# Editing a minibinder against Leptospira dTDP-4-dehydrorhamnose reductase

The target is dTDP-4-dehydrorhamnose reductase from Leptospira, or possibly one domain of it: MKDESVLITGASGLLGHYLCSFFKERNFKVTGISYGHSIQILGITEIQCDLNDHANFTKIVESVKPKYILHCAGLTNVDECEKNEVLATRIHVETSGLIAELSRTLSIKMIHISTDHLWDGSIANVTEDTPVSPLNVYGRTKWNAEVAVQKRNPDALIVRTNFFGVGLPWRKSFSDWIVGTLETGNVLNAFQDVYFTPISIPLLAELLLDSIEKNLFGIYHIVGRDRISKFEFAFKLAKVFGLSQELIHPIPYKNANLVAKRPMDMSLSVEKIERALQKKMPSLDQSLFSIRG

The starting binder is: MRERIEIPREELDRMTPEEKEALRAFQEARGGKAPDVVFNPSPGFKLTQIVELPDGRTVTFTQVFENNTLIIDIVTPD

Here is the predicted structure of the unmutated complex.
């Protein structure tokens, strides 16, 4: 894997930015695709490209000739997707389909980053075989992206995940919001009845590399092994970071005023990835300690 | 210090492998590991690479394609 070329889309986003440094430190030749914000990572090649410009992106891929593409780019604001279905479809479905076609044609290993928002939330710990039932535009367009990828490149690896980590100056993360609210002495209301299986970006990056080294393909859930509520996540994060837990107030989801419906249970089963890698997925504590510093 | 190379599309399209290698070597002399040059850029193309020198200072390589011309900038420390 040393000196192999990797192209990472969404390099100005939380996961993509971390992956650029992660692979660079492991002696990969890294090309990061960004839009708007310069990522300013030493020793990588940054190319600014609007991924909606398919002709330009195609020329970039043909020129770089990467061995791997990690497709992390997407419109990740669920409410924004609900307001802009045409844009969400173009960013998620059309762009992912192009990357799948290019990867197949050019013999590039594609890793597609997907979501835990694919179900209505009535079942905990869903498996890769559980039929999808998205509640919102974000979930539907991310599912349609997976379909487009599978049809056009059956050797692609599709990773369904929910990650957190230290944010960027231009991109605040969920955990940054928790830390910032508590540090300023403000009350933080967190859903007591919305569940997920979060994993930290550093540990997800390790597992993505492991999955690439094993040449995994098809759909895998890669998340933390602990199913927790948003309230429990905030409460545990505050404890690990030495912040006030008393400012964290549990609230029910029914009191929320959100544009898009959220599934109340987004937890994913990790059994398939644990069998494939012969290792346990991280606990919440392991993930939290990996980002505490 | 800034050094600039401008290569019109017509000249870029005609470059031999030897000329391409000379351009790479020119950049490598400034930072040790030069970025790959993109020889078929689209309008608005922008590439940046920041290389750290052994003394901790940095060299910035940029490639921009504007007005049918590839512009390579190299910014070295004083």
């Amino acid at each position: 894997m040393k000196d192999e070329s990797v192209l990472i889309t969404g390099a100005s986003g939380l996961l993509g930015h971390y992956l650029c440094s992660f692979f660079k430190e492991r002696n990969f030749k890294v090309t990061g695709i960004s839009y708007g914000h310069s990522i300013q990572i030493l020793g990588i090649t940054e190319i600014q490209c609007d991924l909606n410009d398919h002709a330009n992106f195609t020329k970039i891929v043909e020129s770089v000739k990467p061995k791997y593409i990690l497709h992390c780019a997407g419109l990740t604001n669920v409410d924004e997707c609900e307001k802009n279905e045409v844009l969400a479809t173009r960013i998620h479905v059309e762009t992912s389909g192009l990357i799948a076609e290019l990867s197949r044609t050019l013999s590039i290993k594609m890793i597609h980053i997907s979501t835990d928002h694919l179900w209505d939330g009535s079942i905990a710990n869903v498996t890769e075989d559980t039929p999808v039932s998205p509640l919102n535009v974000y979930g539907r367009t991310k599912w349609n992206a997976e379909v487009a990828v599978q049809k056009r490149n059956p050797d692609a690896l599709i990773v369904r995940t929910n990650f957190f980590g230290v944010g960027l100056p231009w991109r605040k993360s969920f955990s940054d919001w928790i830390v910032g609210t508590l540090e300023t002495g403000n009350v933080l209301n967190a859903f007591q009845d919305v569940y997920f299986t979060p994993i930290s970006i550093p540990l997800l990056a390790e597992l993505l590399l492991d999955s690439i080294e094993k040449n995994l393909f098809g759909i895998y859930h890669i998340v933390g092994r602990d199913r927790i509520s948003k309230f429990e996540f905030a409460f545990k994060l505050a404890k690990v970071f030495g912040l006030s837990q008393e400012l964290i107030h549990p609230i029910p989801y029914k009191n929320a005023n959100l544009v898009a419906k959220r599934p109340m249970d987004m937890s994913l089963s990790v059994e398939k990835i644990e069998r494939a890698l012969q290792k346990k997925m991280p606990s919440l504590d392991q993930s939290l300690f990996s980002i505490r510093g | 210090m800034r050094e600039r190379i401008e290569i019109p599309r017509e000249e870029l399209d005609r470059m031999t492998p030897e000329e391409k290698e000379a351009l790479r070597a020119f950049q490598e002399a400034r930072g040790g590991k030069a970025p790959d040059v993109v020889f078929n850029p689209s309008p608005g193309f922008k590439l940046t690479q920041i290389v750290e020198l052994p003394d901790g200072r940095t060299v910035t390589f940029t490639q921009v394609f504007e007005n049918n011309t590839l512009i390579i900038d190299i910014v070295t420390p004083d």

Nothing here was measured; every structure and outcome is a computed prediction.

1. Is V38I + L47V + I50V + E52D predicted to reduce the starting binder's affinity for the target? Yes, it reduces it, and the model finds no reliable placement for the variant. In the starting binder, loop residue V38 grazes target S63. Along the binder's second strand, L47 rests against target T45 and I47, I50 against target Q40 and L42, and E52 against target L42. All three strand edits shorten a side chain and may leave gaps, though no single edit can be blamed. The starting design remains the baseline.

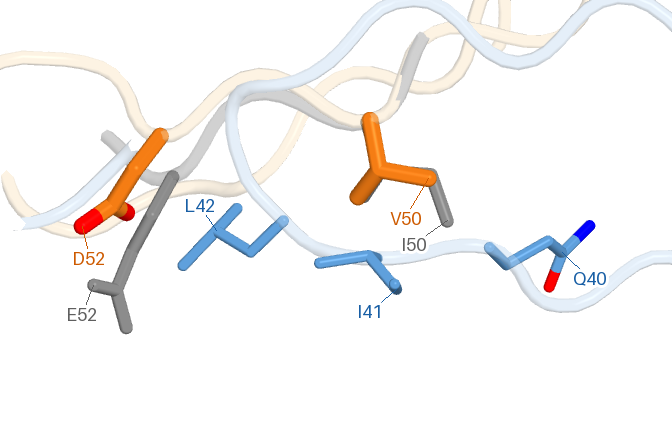
I50V and E52D near target Q40, I41 and L42, with old side chains in gray, new ones in orange and target residues in blue. Throughout, dashed lines are the polar contacts of just the one model drawn; a bond that most other predictions lack is treated as absent in the text.

2. In the computational model, does S42Y tighten or loosen the complex? It tightens it greatly. The binder's loop serine touches only target N56, whereas tyrosine lies against both N56 and I60 and hydrogen-bonds to the backbone of target Q48. The ring probably covers nonpolar surface that serine cannot reach, with the hydroxyl anchoring its tip. The gain comes despite losing binder D36's salt bridge to target K29 and binder Q49's packing against target I44. S42Y enters the baseline.

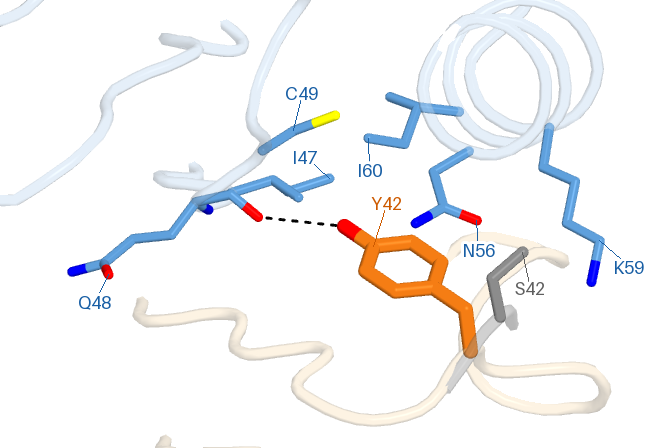
S42Y among target Q48, N56, K59 and I60.

3. Does K33P + K46E raise, lower or preserve predicted binding? It lowers it sharply, leaving no dependable pose. Binder K33 has no lasting target contact, but strand residue K46 leans on target Q48 and pairs with it backbone to backbone. Glutamate could keep that pairing in principle, so the trouble may be the reversed charge or the proline's restriction of its loop. Neither edit is kept.

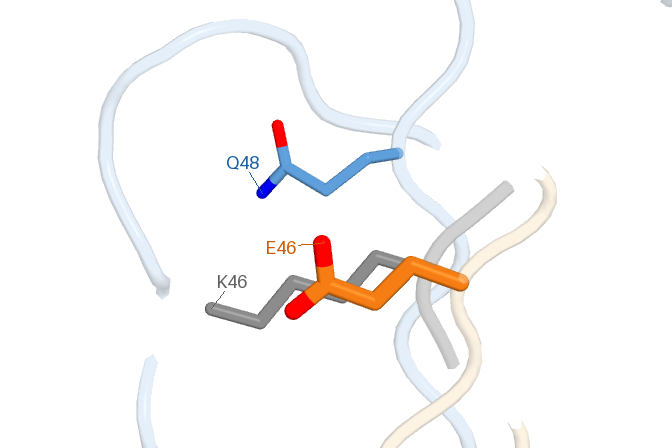
K46E beside target Q48.

4. True or false: P35T + T48Y + Q49S + I50V would boost the binder's predicted affinity. False; it falls steeply. In the baseline, binder P35 brushes target S63, T48 and I50 make backbone hydrogen bonds to target E46 and G43, and Q49 hydrogen-bonds to target T45. In the variant the binder shifts, none of the four new residues holds a stable contact, and binder F45 leaves target I47. Rewriting three consecutive strand positions probably upsets the pairing with the target. The baseline stands.

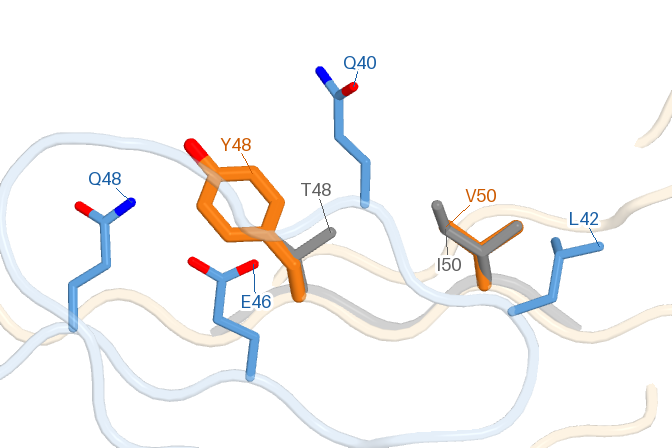
I50V and T48Y with target Q40, L42, E46 and Q48.

5. What is your best estimate: does V37T + F45Q strengthen, weaken or preserve binding? It weakens it considerably, by the model's estimate. Binder V37 sits against target S63 and hydrogen-bonds to it through the backbone, while T37 makes no persistent contact. Binder F45 lies on target I47, while Q45 merely skims target I60. Both edits make a nonpolar side chain more polar, which plausibly costs packing, and the return of binder D36's salt bridge to target K29 does not compensate. Both are dropped.

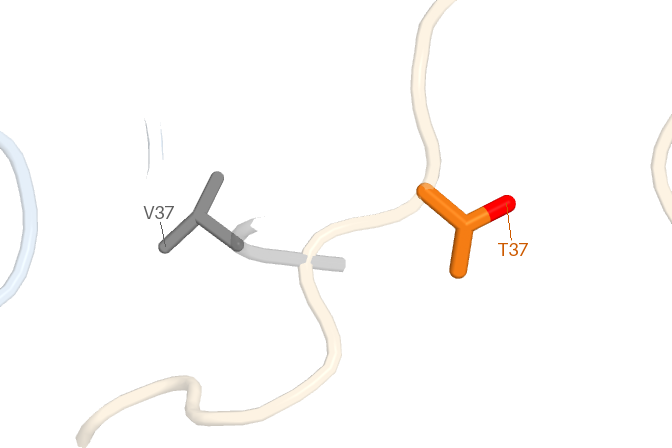
V37T, with the old binder laid onto the new pose and no target residue close enough to draw.

6. Does D36N + Y42L + F45Y + K46M confer improved recognition of the target in the model? No, predicted recognition becomes much worse, and the binder cannot be placed with confidence. Asparagine lacks the charge for the salt bridge that binder D36 makes with target K65 in the baseline. Leucine lacks Y42's hydroxyl for the target Q48 backbone. F45Y adds a polar group to the ring that meets target I47, and K46M removes a charge beside target Q48. Any of these could matter, and none is retained.

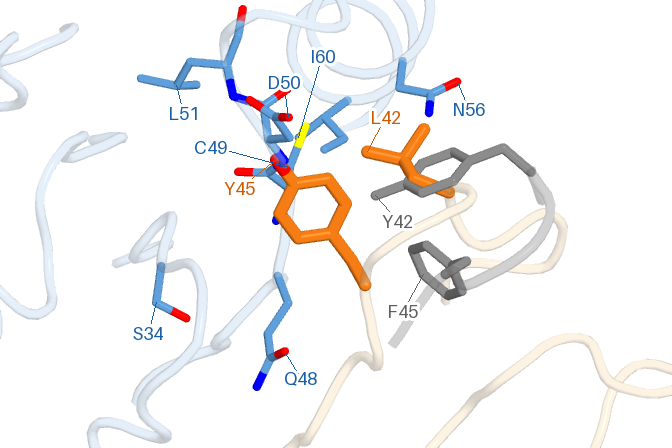
F45Y and Y42L near target Q48, C49, N56 and I60, with the variant laid onto the earlier design's pose.

7. Is E21Q + P35F + L47M + P77R expected to reduce affinity? No, it raises it. Where binder P35 only grazes target S63, F35 settles against target T45 and V64. Binder M47 keeps leucine's contacts with target T45 and I47, and binder positions 21 and 77 have no regular contact before or after. Binder F45 loses most of its contact with target I47. The new phenylalanine's nonpolar packing is a plausible source of the gain, but it is not tested alone. All four edits join the baseline.

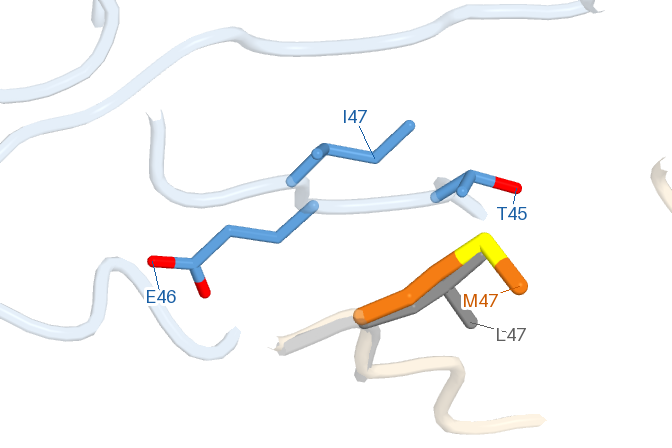
L47M against target T45, E46 and I47.

8. Does T48A tighten or loosen the modelled complex? It loosens it markedly. Alanine keeps the backbone hydrogen bond to target E46, so the contacts do not explain the loss. Threonine suits a β-strand better than alanine and also carries a hydroxyl, and these features together may steady the binder's pairing edge. T48 stays.

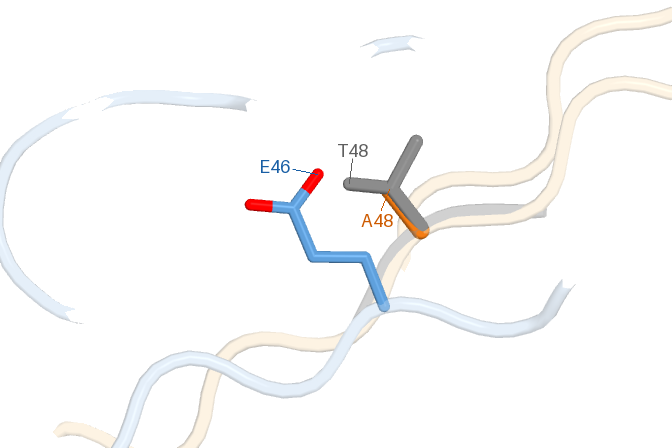
T48A opposite target E46.

9. Indicate whether F35P + Y42R + M47L + E52V raises, lowers or preserves predicted binding. It lowers it drastically, and no trustworthy pose emerges. F35P and M47L restore starting residues, removing the ring that meets target T45 and V64. Y42R replaces the ring on target N56 and I60 with a positive charge, which may sit poorly near target K59. E52V shortens the side chain touching target L42. Their shares cannot be separated, and the baseline is unchanged.

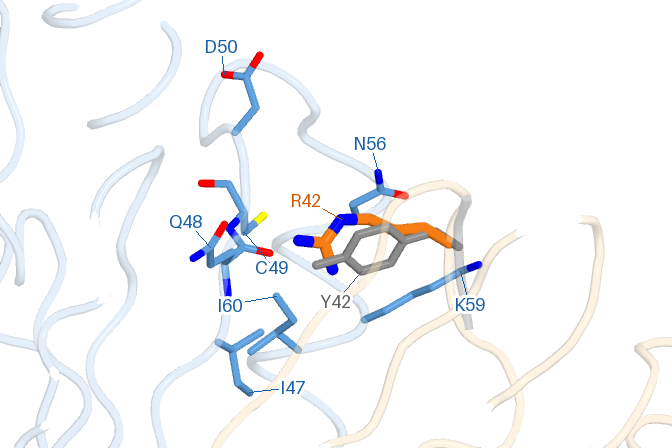
Y42R near target Q48, N56, K59 and I60, with the variant laid onto the earlier design's pose.

10. True or false: F45Y + E52F would boost affinity in the model. False; predicted affinity drops a long way, and the binder's position becomes uncertain. In the baseline, binder F45 lightly touches target I47 and binder E52 rests on target L42. Phenylalanine might seem a natural partner for that leucine, but it may be too bulky there, or the added hydroxyl at binder position 45 may fit badly. Both edits are discarded.

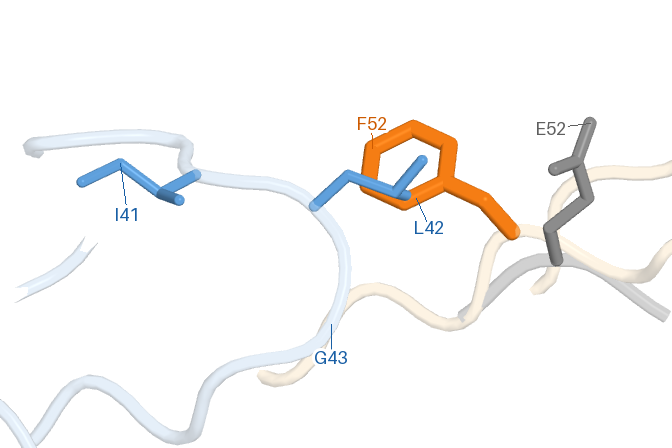
E52F near target I41, L42 and G43, with the variant laid onto the earlier design's pose.

11. Would you estimate that Y42N + K46H strengthens, weakens or preserves binding? It weakens it, by this estimate. Binder N42 hydrogen-bonds to target N56 and K59, but gives up tyrosine's packing against N56 and I60 and its bond to the target Q48 backbone. Binder H46 keeps the backbone pairing with target Q48, and binder N40 gains a backbone hydrogen bond to target K59. The new polar contacts seem a poor substitute for the ring, although K46H may contribute to the loss. Neither edit carries forward.

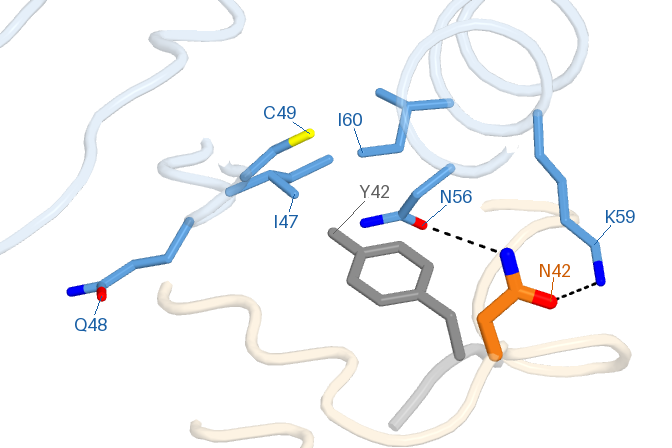
Y42N with target Q48, N56, K59 and I60.

12. Does V37E + Y42Q + T48V + V51Y improve predicted recognition of the target? No, it worsens it substantially. Binder V37 nestles against target K59 and S63, whereas E37 only brushes S63, and both this position and binder D36 lose their backbone hydrogen bonds to S63. Binder Q42 scarcely reaches target N56 and K59. On the strand, V48 stays paired with target E46, Y51 trades valine's faint touch on target L42 for packing against G43, and binder K46 and Q49 gain contacts with target Q48 and T45. The loop's losses appear to outweigh those gains, though removing T48's hydroxyl may also count. The baseline holds.

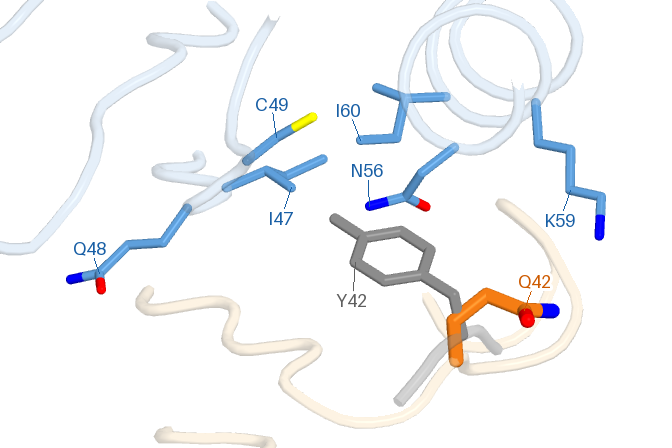
Y42Q with target Q48, N56, K59 and I60.

13. Does V51L + E52Q reduce the binder's computed affinity? No, it leaves it about as it is. Binder L51 skims target L42, as valine does, and also G43, while Q52 touches target L42 more lightly than glutamate. Elsewhere, binder F45 and K46 regain packing against target I47 and Q48. This end of the strand seems to tolerate conservative changes, but with no clear benefit the edits are not adopted.

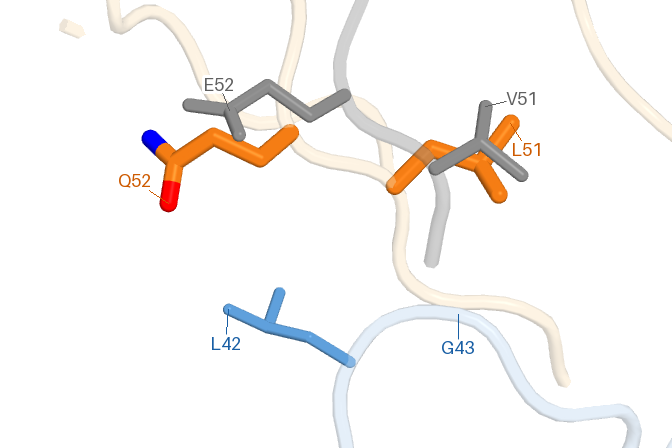
E52Q and V51L beside target L42 and G43.

14. In the model, does Q27V + Q63F tighten or loosen the complex? It tightens it. Neither position, in the binder's second helix and third strand respectively, has a sustained target contact before or after. Yet binder D36 gains packing against target S63 and a salt bridge to target K65, and binder N40 gains a backbone hydrogen bond to target K59. The effect looks indirect: the more hydrophobic side chains may stabilize the binder and help position its loop. Both enter the baseline.

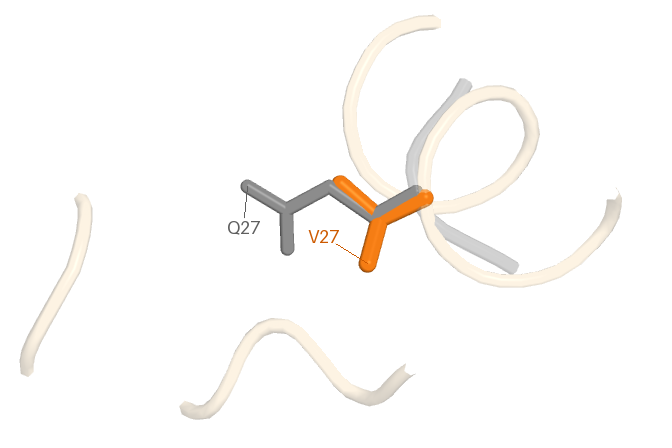
Q27V, with no target residue close enough to draw.

15. Is K46T + T48N + Q49H + E52M predicted to raise, lower or preserve binding? It lowers it severely, with no credible pose. All four edits lie on the binder's pairing strand, where K46 and T48 bond to the backbones of target Q48 and E46, Q49 hydrogen-bonds to target T45, and E52 meets target L42. Asparagine is a poor strand former and histidine may not reproduce glutamine's hydrogen bond, but the cause is not isolated. None is kept.

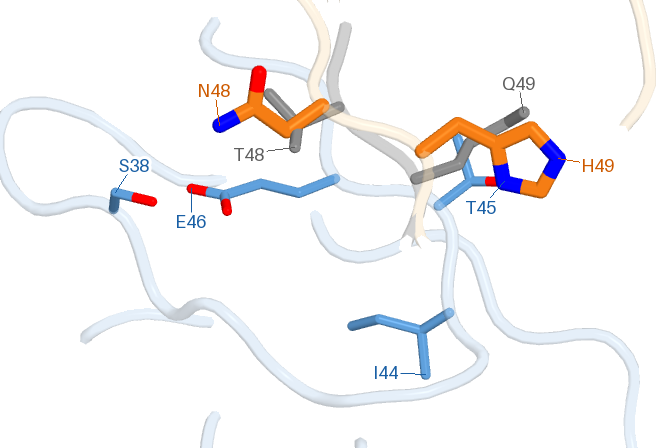
T48N and Q49H near target I44, T45 and E46, with the variant laid onto the earlier design's pose.

The best design comes from trial 14 and carries E21Q + Q27V + P35F + S42Y + L47M + Q63F + P77R. It has a confidently modelled interface and is predicted to bind far better than the start: MRERIEIPREELDRMTPEEKQALRAFVEARGGKAFDVVFNPYPGFKMTQIVELPDGRTVTFTFVFENNTLIIDIVTRD

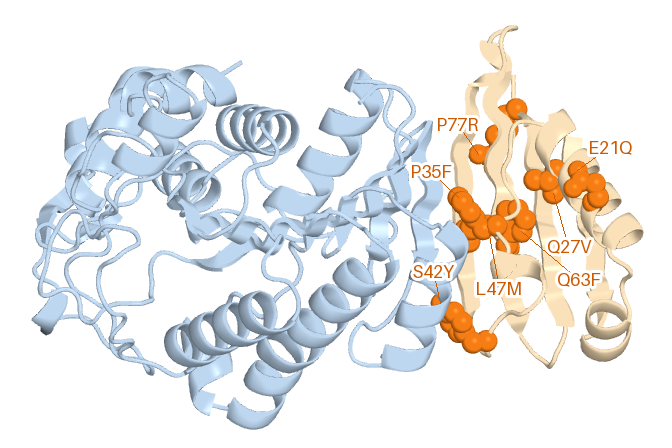
The final complex, with the target in pale blue, the binder in pale orange and side chains that differ from the start as orange spheres.

The predictions favor a binder strand that pairs with the target's backbone, binder K46, T48 and I50 meeting target Q48, E46 and G43. Threonine is preferred to alanine at binder position 48, even though the contact is through the backbone. Nonpolar side chains at binder positions 45, 47 and 50 cover target I47, T45 and L42, while binder Q49 hydrogen-bonds to target T45 and binder E52 rests on target L42.

They also favor a binder loop lying along the target helix that runs through N56 to V64. Tyrosine at binder position 42, against target N56 and I60, has the clearest support. Binder F35 covers target T45 and V64, small nonpolar V37 fits against target K59 and S63, acidic D36 pairs with target K65, and N40 bonds to target K59 through the backbone. Hydrophobic residues at binder positions 27 and 63 may help from outside the interface.

The predictions argue against replacing binder Y42 or T48, making binder positions 37 and 45 more polar, or rewriting much of the pairing strand at once. Apart from S42Y and T48A, this evidence comes from combined edits, so the preference at any one position is tentative.